Interviewer: A phenylalanine sits on a loop of our target, the DUF192 domain-containing protein from Aquimonas.

The target sequence is: MSVFRYRNGSVHCARRGLLLARAAQPQGFAARARGLLGRSRLDPQEALWFDRCSAVHMFGMRMSIDLVFLRAGEVIRLCEDLRPYRFRACAGADASLELAAHQIQALGLRLGDQLEFREHENLQ

The starting minibinder, 67 residues long, is: MAIQMTSKKENAEAGIEGFIKFLEYRLENEDLDEETRKRTEEDREAAKKLLEKIKESDVEDMDYDFD

A model of the two together, with the target as the first chain:
């Protein structure tokens, strides 16, 4: 049985529609602990969405990321170009979204945006 | 890497403790090349320092840069 389980989907914004076509929610301790460990890049359409998350550490990372903290889908904190060996926490957050570096600006994400993870239908 | 939090400080502590245990497992059980082993040891030490700071702090919005 694979230790690393994911729910695959996409991230949508109420204001802008589809933002990230290749998003995943790590399921269980191992996938959540691994996160992006060992990766040296992340595709602009990729993202990891972590439920029940109000803090993130960057130990073991080989790249910068952009990090978004959410509460009930609302963006309440944006962390751009978060480098390895950093720790960030956001009181009140119930989820986090990890993106390729510079995607917050590229996607035009703003505080207050409403985001939703939509699990993929297996079409085509 | 996400830290699972349902009780803010205590869950941050548990998440970092779990990460430290994961790194120790790798150092003891995986055949790591020299560069990866060195980085993993450095990450473990940095995570231990973070854990000490978290245990001494009562601040929910705690940011920290490990240089």
């Amino acid at each position: 049985m694979s230790v690393f389980r994911y729910r695959n989907g996409s991230v949508h914004c109420a204001r802008r529609g589809l933002l990230l076509a290749r998003a995943a929610q790590p399921q269980g301790f191992a996938a959540r602990a691994r996160g992006l460990l060992g990766r040296s890049r992340l595709d602009p359409q990729e993202a990891l969405w972590f439920d029940r998350c109000s803090a993130v550490h960057m130990f073991g990372m080989r790249m910068s990321i952009d990090l978004v903290f959410l509460r009930a889908g609302e963006v309440i904190r944006l962390c751009e170009d978060l480098r390895p060996y950093r720790f960030r926490a956001c009181a009140g957050a119930d989820a986090s979204l990890e993106l390729a570096a510079h995607q917050i600006q590229a996607l035009g994400l703003r505080l207050g945006d409403q985001l939703e993870f939509r699990e993929h239908e297996n079409l085509q | 890497m996400a830290i699972q939090m349902t009780s803010k400080k205590e869950n941050a502590e548990a998440g970092i403790e779990g990460f430290i245990k994961f790194l120790e497992y790798r150092l003891e059980n995986e055949d790591l090349d020299e560069e990866t082993r060195k980085r993993t040891e450095e990450d473990r030490e940095a995570a231990k320092k973070l854990l000490e700071k978290i245990k001494e702090s009562d601040v929910e919005d705690m940011d920290y840069d490990f240089d």

Designer: That residue is target F59. Every structure and binding outcome here is computed, and none is measured.

Interviewer: The starting binder has no reliable pose, so its loop residue Q4 and helix 2 residue E42 have no assignable contacts. Does Q4D+E42K make it stickier?

Designer: Yes, far stickier in the prediction, and it becomes the running best. D4 forms salt bridges with target R32 and R52, while K42 rests against target Y85. An acid plausibly suits those arginines, but neither mutation can be credited alone.

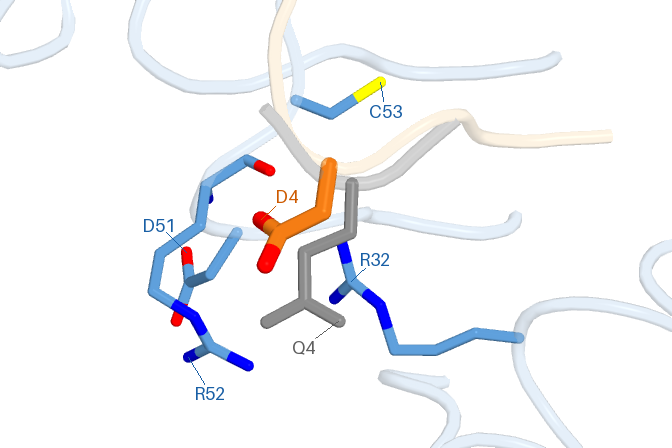
Q4D near target R32, D51, R52 and C53, with the old side chain gray, the new one orange and target residues blue. These views use one predicted model apiece and draw its polar contacts as dashes; the text counts only contacts that most of the models share.

Interviewer: In strand 2, M62 lies against target F87 and pairs backbones with A89. Is M62Q worth pursuing?

Designer: No, it is predicted to bind worse. Q62 only grazes both residues, and although binder Y64 reaches F87, binder M1, I3 and V59 lose contacts. A polar amide probably suits that aromatic surface less than methionine does.

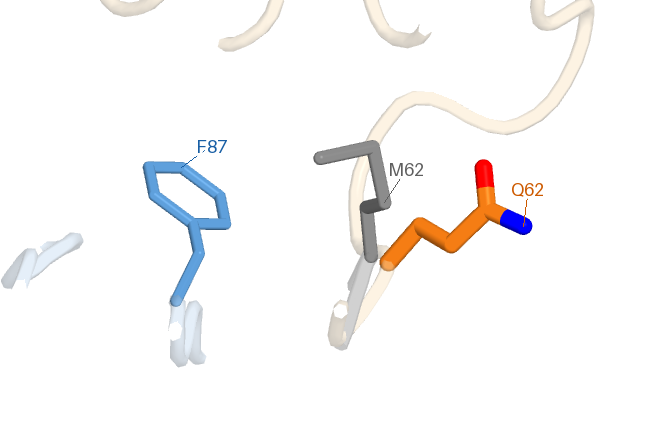
M62Q beside target F87.

Interviewer: In the binder's loops, M5 brushes target R52, S54 and A55, and E60 shares a backbone hydrogen bond with target A91. How does M5T+E60S look?

Designer: Poor; predicted binding deteriorates. T5 gains a backbone bond with target R52 and S60 keeps the one with A91, but binder D61 loses its own bond to A91. That loss may contribute, though the two mutations aren't separated here.

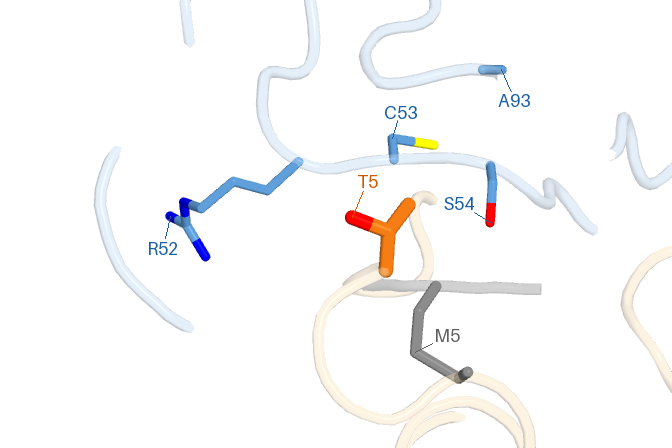
M5T near target R52, C53, S54 and A93.

Interviewer: I54, in helix 2, only just reaches target F87. Should I54A bind worse than the running best?

Designer: Yes, the prediction is far worse. A54 makes no lasting contact. Binder A47 and D63 gain contacts, but I16 leaves target H57, and D61 and M62 lose hydrogen bonds to target A91 and A89. The isoleucine may brace the binder's own fold.

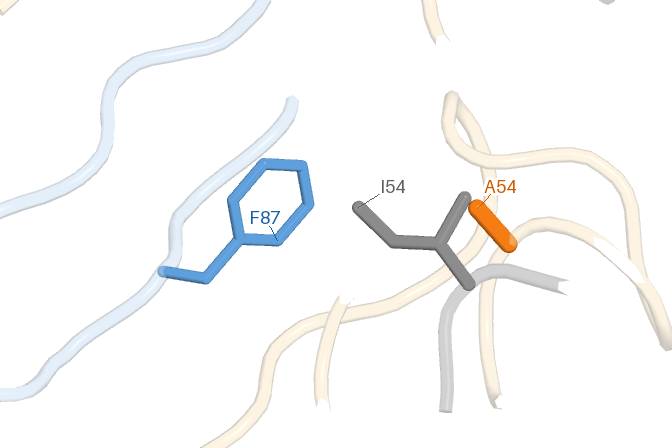
I54A beside target F87.

Interviewer: Also in helix 2, R39 sits near the like-charged target R62, while D43 touches target G60 and hydrogen-bonds to Y85. What is the expected affinity change for R39H+D43S?

Designer: A large predicted decrease. Both new residues hydrogen-bond with target Y85, but binder I16, D61 and Y64 lose contacts with target H57, A91 and F59, respectively. Removing a likely charge repulsion seems insufficient here.

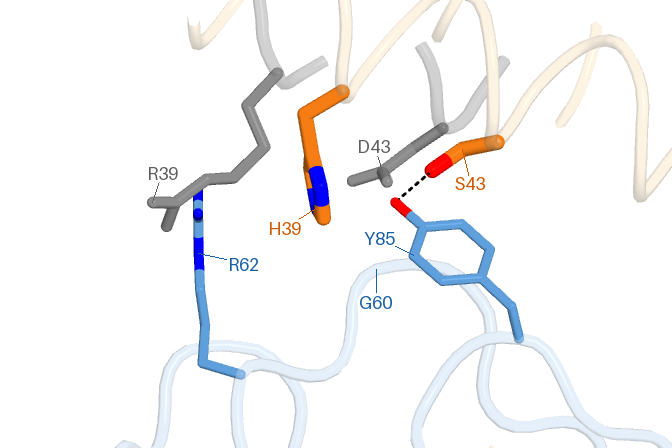
R39H+D43S near target G60, R62 and Y85.

Interviewer: A12, in helix 1, has no consistent target contact. Would A12M raise or lower binding relative to the running best?

Designer: Lower it sharply, the prediction says. M12 reaches target F87, and contacts appear at target S54 and A33, yet binder K42, V59 and E60 lose theirs. The larger side chain may displace V59 from F87 and shift the binder.

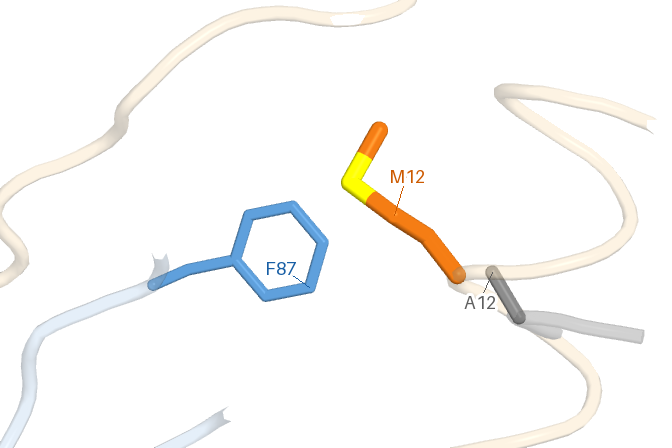
A12M beside target F87.

Interviewer: Binder R39 still faces target R62, D43 meets target G60 and Y85, and E60 bonds to target A91. Does R39H+D43S+E60S make the binder stickier?

Designer: Yes, it is modelled as stickier, and all three mutations carry forward. H39 hydrogen-bonds to target Y85 and the backbone of G60 and M61. S43 bonds to target G60 and touches F59, as binder A47 now does, although binder M1, I16 and M62 lose contacts.

Adding E60S turns a losing pair into a gain, which its unchanged backbone bond doesn't explain. The combination apparently seats helix 2 better against the target loop.

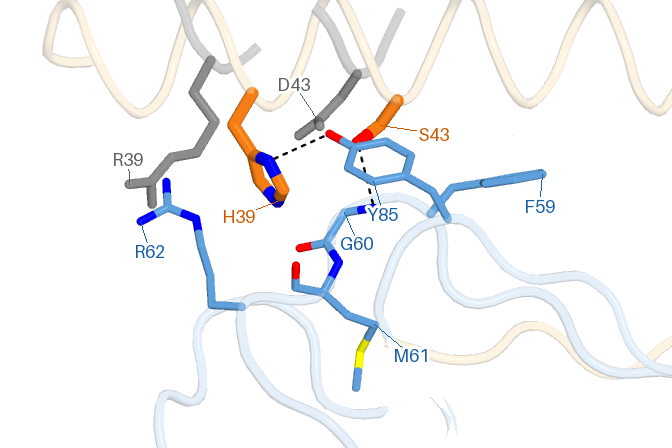
R39H+D43S near target F59, G60, M61, R62 and Y85.

Interviewer: Binder M5 now lies against target A55 and F87, with a backbone bond to S54. Is M5T alone worth pursuing?

Designer: No, it is expected to bind far worse. T5 holds no stable contact, binder H39 loses its hydrogen bond to target Y85, and binder M1 leaves target A33. Threonine is probably too short to replace methionine's packing.

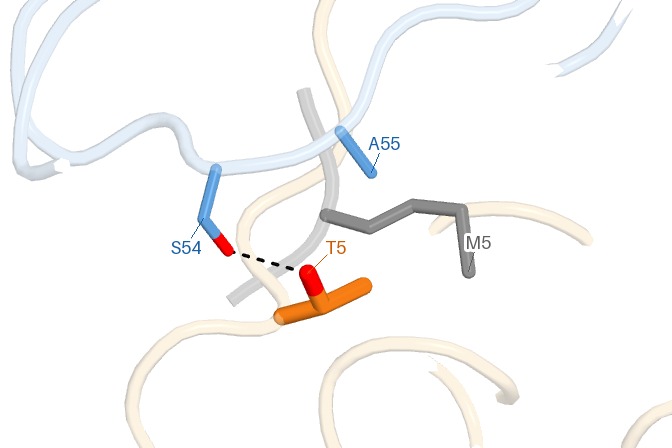
M5T near target S54 and A55, with the old binder laid onto the new pose.

Interviewer: Binder S60 pairs backbones with target A91, and D63, in strand 2, forms salt bridges with target R77 and R88. How does S60D+D63P look?

Designer: Very poor; computed binding falls steeply. Neither new residue keeps a contact, and binder V59 and D61 let go, though D65 and F66 gain some. Proline removes the charge and likely distorts the strand, but S60D may share the blame.

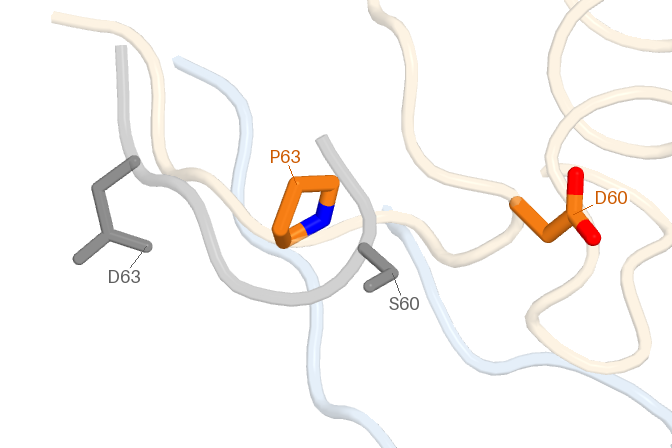
S60D+D63P, with the old binder laid onto the new pose and no target residue close enough to draw.

Interviewer: I16, in helix 1, skims target H57. Should I16L bind worse than the running best?

Designer: No, it is predicted to bind better, so it stays. L16 settles against target F59, although binder F22 loses target L37. Leucine branches farther from the backbone, which may help it reach the ring.

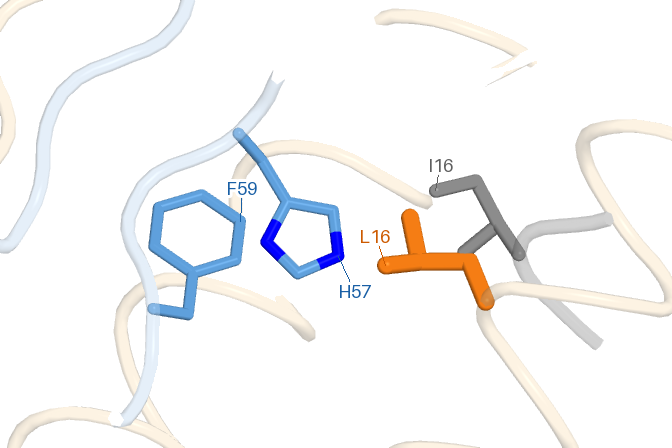
I16L near target H57 and F59.

Interviewer: Its neighbor G15 makes no regular contact with the target. What affinity change is expected for G15H?

Designer: A predicted increase, making this mutant the running best. H15 touches target A33 and hydrogen-bonds to H57, while binder I3 gives up target F87. Histidine seems to fill vacant space, and replacing glycine may also steady the helix.

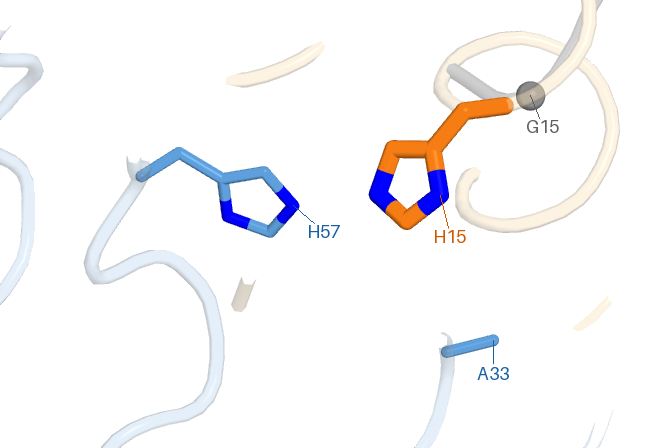
G15H near target A33 and H57.

Interviewer: In helix 2, A47 and L50 both press on target F59, and L50 also meets target F87. Would A47Y+L50M raise or lower binding?

Designer: Lower it greatly, most likely; no dependable pose is predicted. Tyrosine may be too bulky where alanine fits, but there are no contacts to confirm that or to clear L50M.

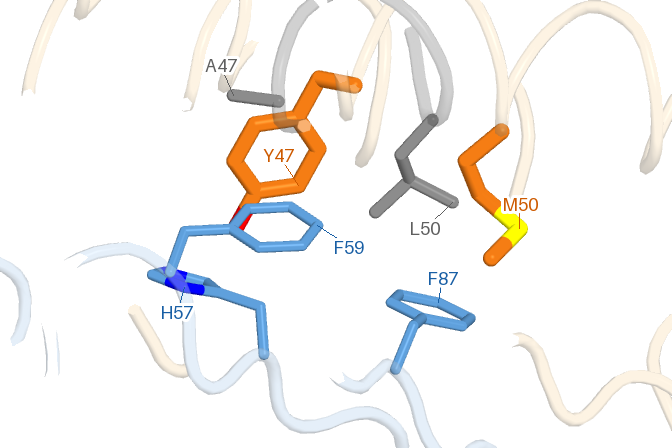
A47Y+L50M near target H57, F59 and F87.

Interviewer: With binder L50 on those phenylalanines and D63 paired with target R77 and R88, does L50R+D63R make it stickier?

Designer: No, far less sticky by prediction, again without a trustworthy pose. One mutation puts charge on a hydrophobic patch and the other points arginine toward arginines. Either could be responsible.

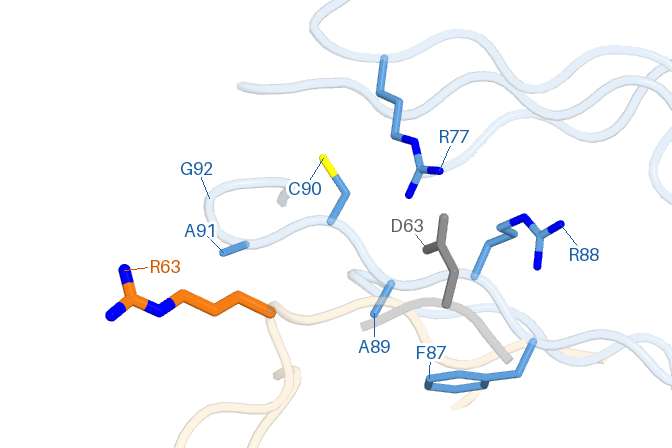
D63R near target R77, F87, R88 and A89, with the mutant laid onto the earlier design's pose.

Interviewer: The binder's loop residue D61 touches target A91 and hydrogen-bonds to its backbone. Is D61E worth pursuing?

Designer: Not for binding, which is predicted to stay about the same, so D61 remains. E61 still touches A91 but lacks the hydrogen bond. That suggests this bond alone doesn't explain the earlier declines.

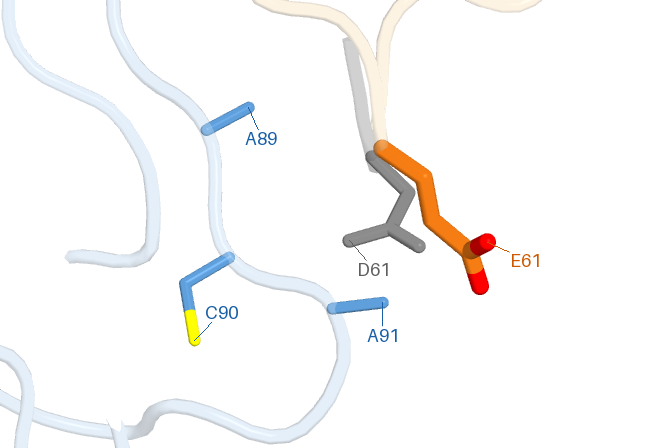
D61E near target A89, C90 and A91.

Interviewer: T36, in helix 2, has only glancing contact with target R62. How does T36S look?

Designer: Unremarkable, with modelled binding essentially unchanged, and T36 is kept. S36 meets R62 just as lightly, so the missing methyl probably matters little.

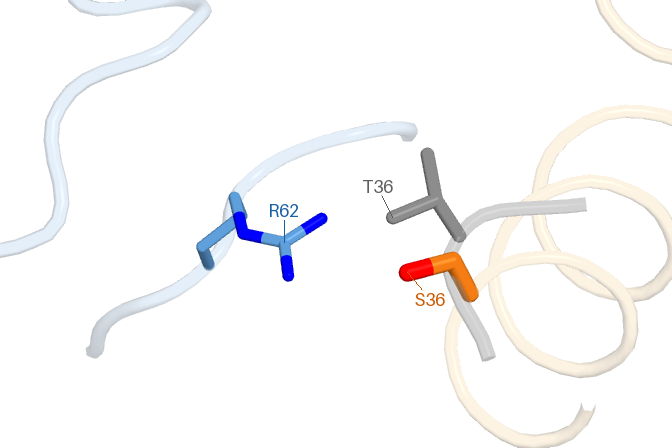
T36S beside target R62.

Interviewer: M1, in strand 1, lies against target A33, L37 and H57. Binder T36 grazes target R62, and the binder's loop residue F66 contacts target F59 and Y85. Should M1V+T36Q+F66T bind worse than the running best?

Designer: Yes, far worse in the prediction. V1 and T66 keep their backbone bonds but lose packing on target L37 and Y85, respectively, and Q36 stays marginal. Binder L16, V59 and Y64 also lose contacts. Smaller side chains at both ends plausibly cost hydrophobic coverage, though no mutation is isolated.

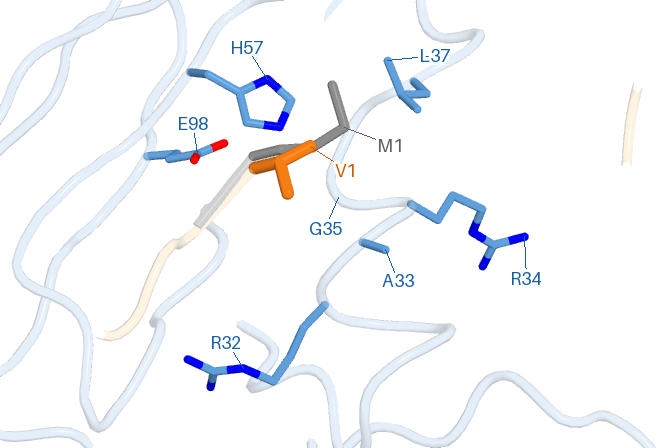
M1V near target A33, L37, H57 and E98.

Interviewer: Which design comes out best overall?

Designer: The one carrying Q4D+G15H+I16L+R39H+E42K+D43S+E60S. It has a confidently modelled interface and is predicted to bind far better than the start.

Its sequence is: MAIDMTSKKENAEAHLEGFIKFLEYRLENEDLDEETRKHTEKSREAAKKLLEKIKESDVSDMDYDFD

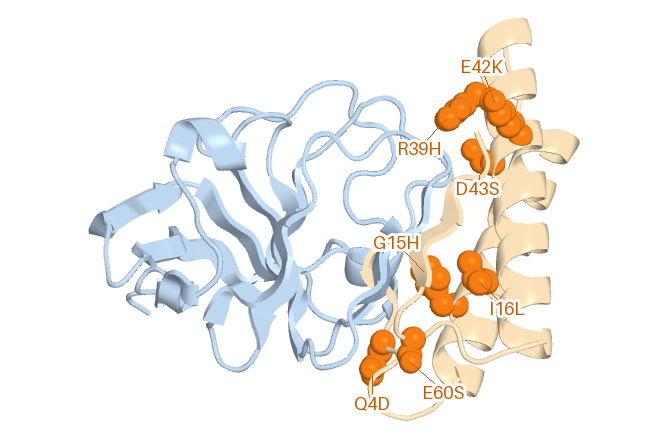
The final complex, with the target pale blue, the binder pale orange and side chains that differ from the start as orange spheres.

Interviewer: What does this target want from a binder?

Designer: The predictions favor hydrophobic cover for target F59 and F87, supplied by binder L16, F19, L50, V59, Y64 and F66, with small residues at 43, 46 and 47. They favor backbone pairing at both ends: binder M1 and I3 with target S54, A55 and H57, and binder residues 60 to 66 with the target stretch from Y85 to A91.

Around that core, they favor acids at binder positions 4, 63, 65 and 67 facing target arginines, a hydrogen-bonding histidine at 15, and another at 39 together with serines at 43 and 60. They disfavor shrinking binder M5 or I54, making M62 polar, or enlarging A12. Less certainly, since these mutations come in combinations, they argue against bulk at 47, charge at 50, proline or arginine at 63, and smaller side chains at 1 and 66.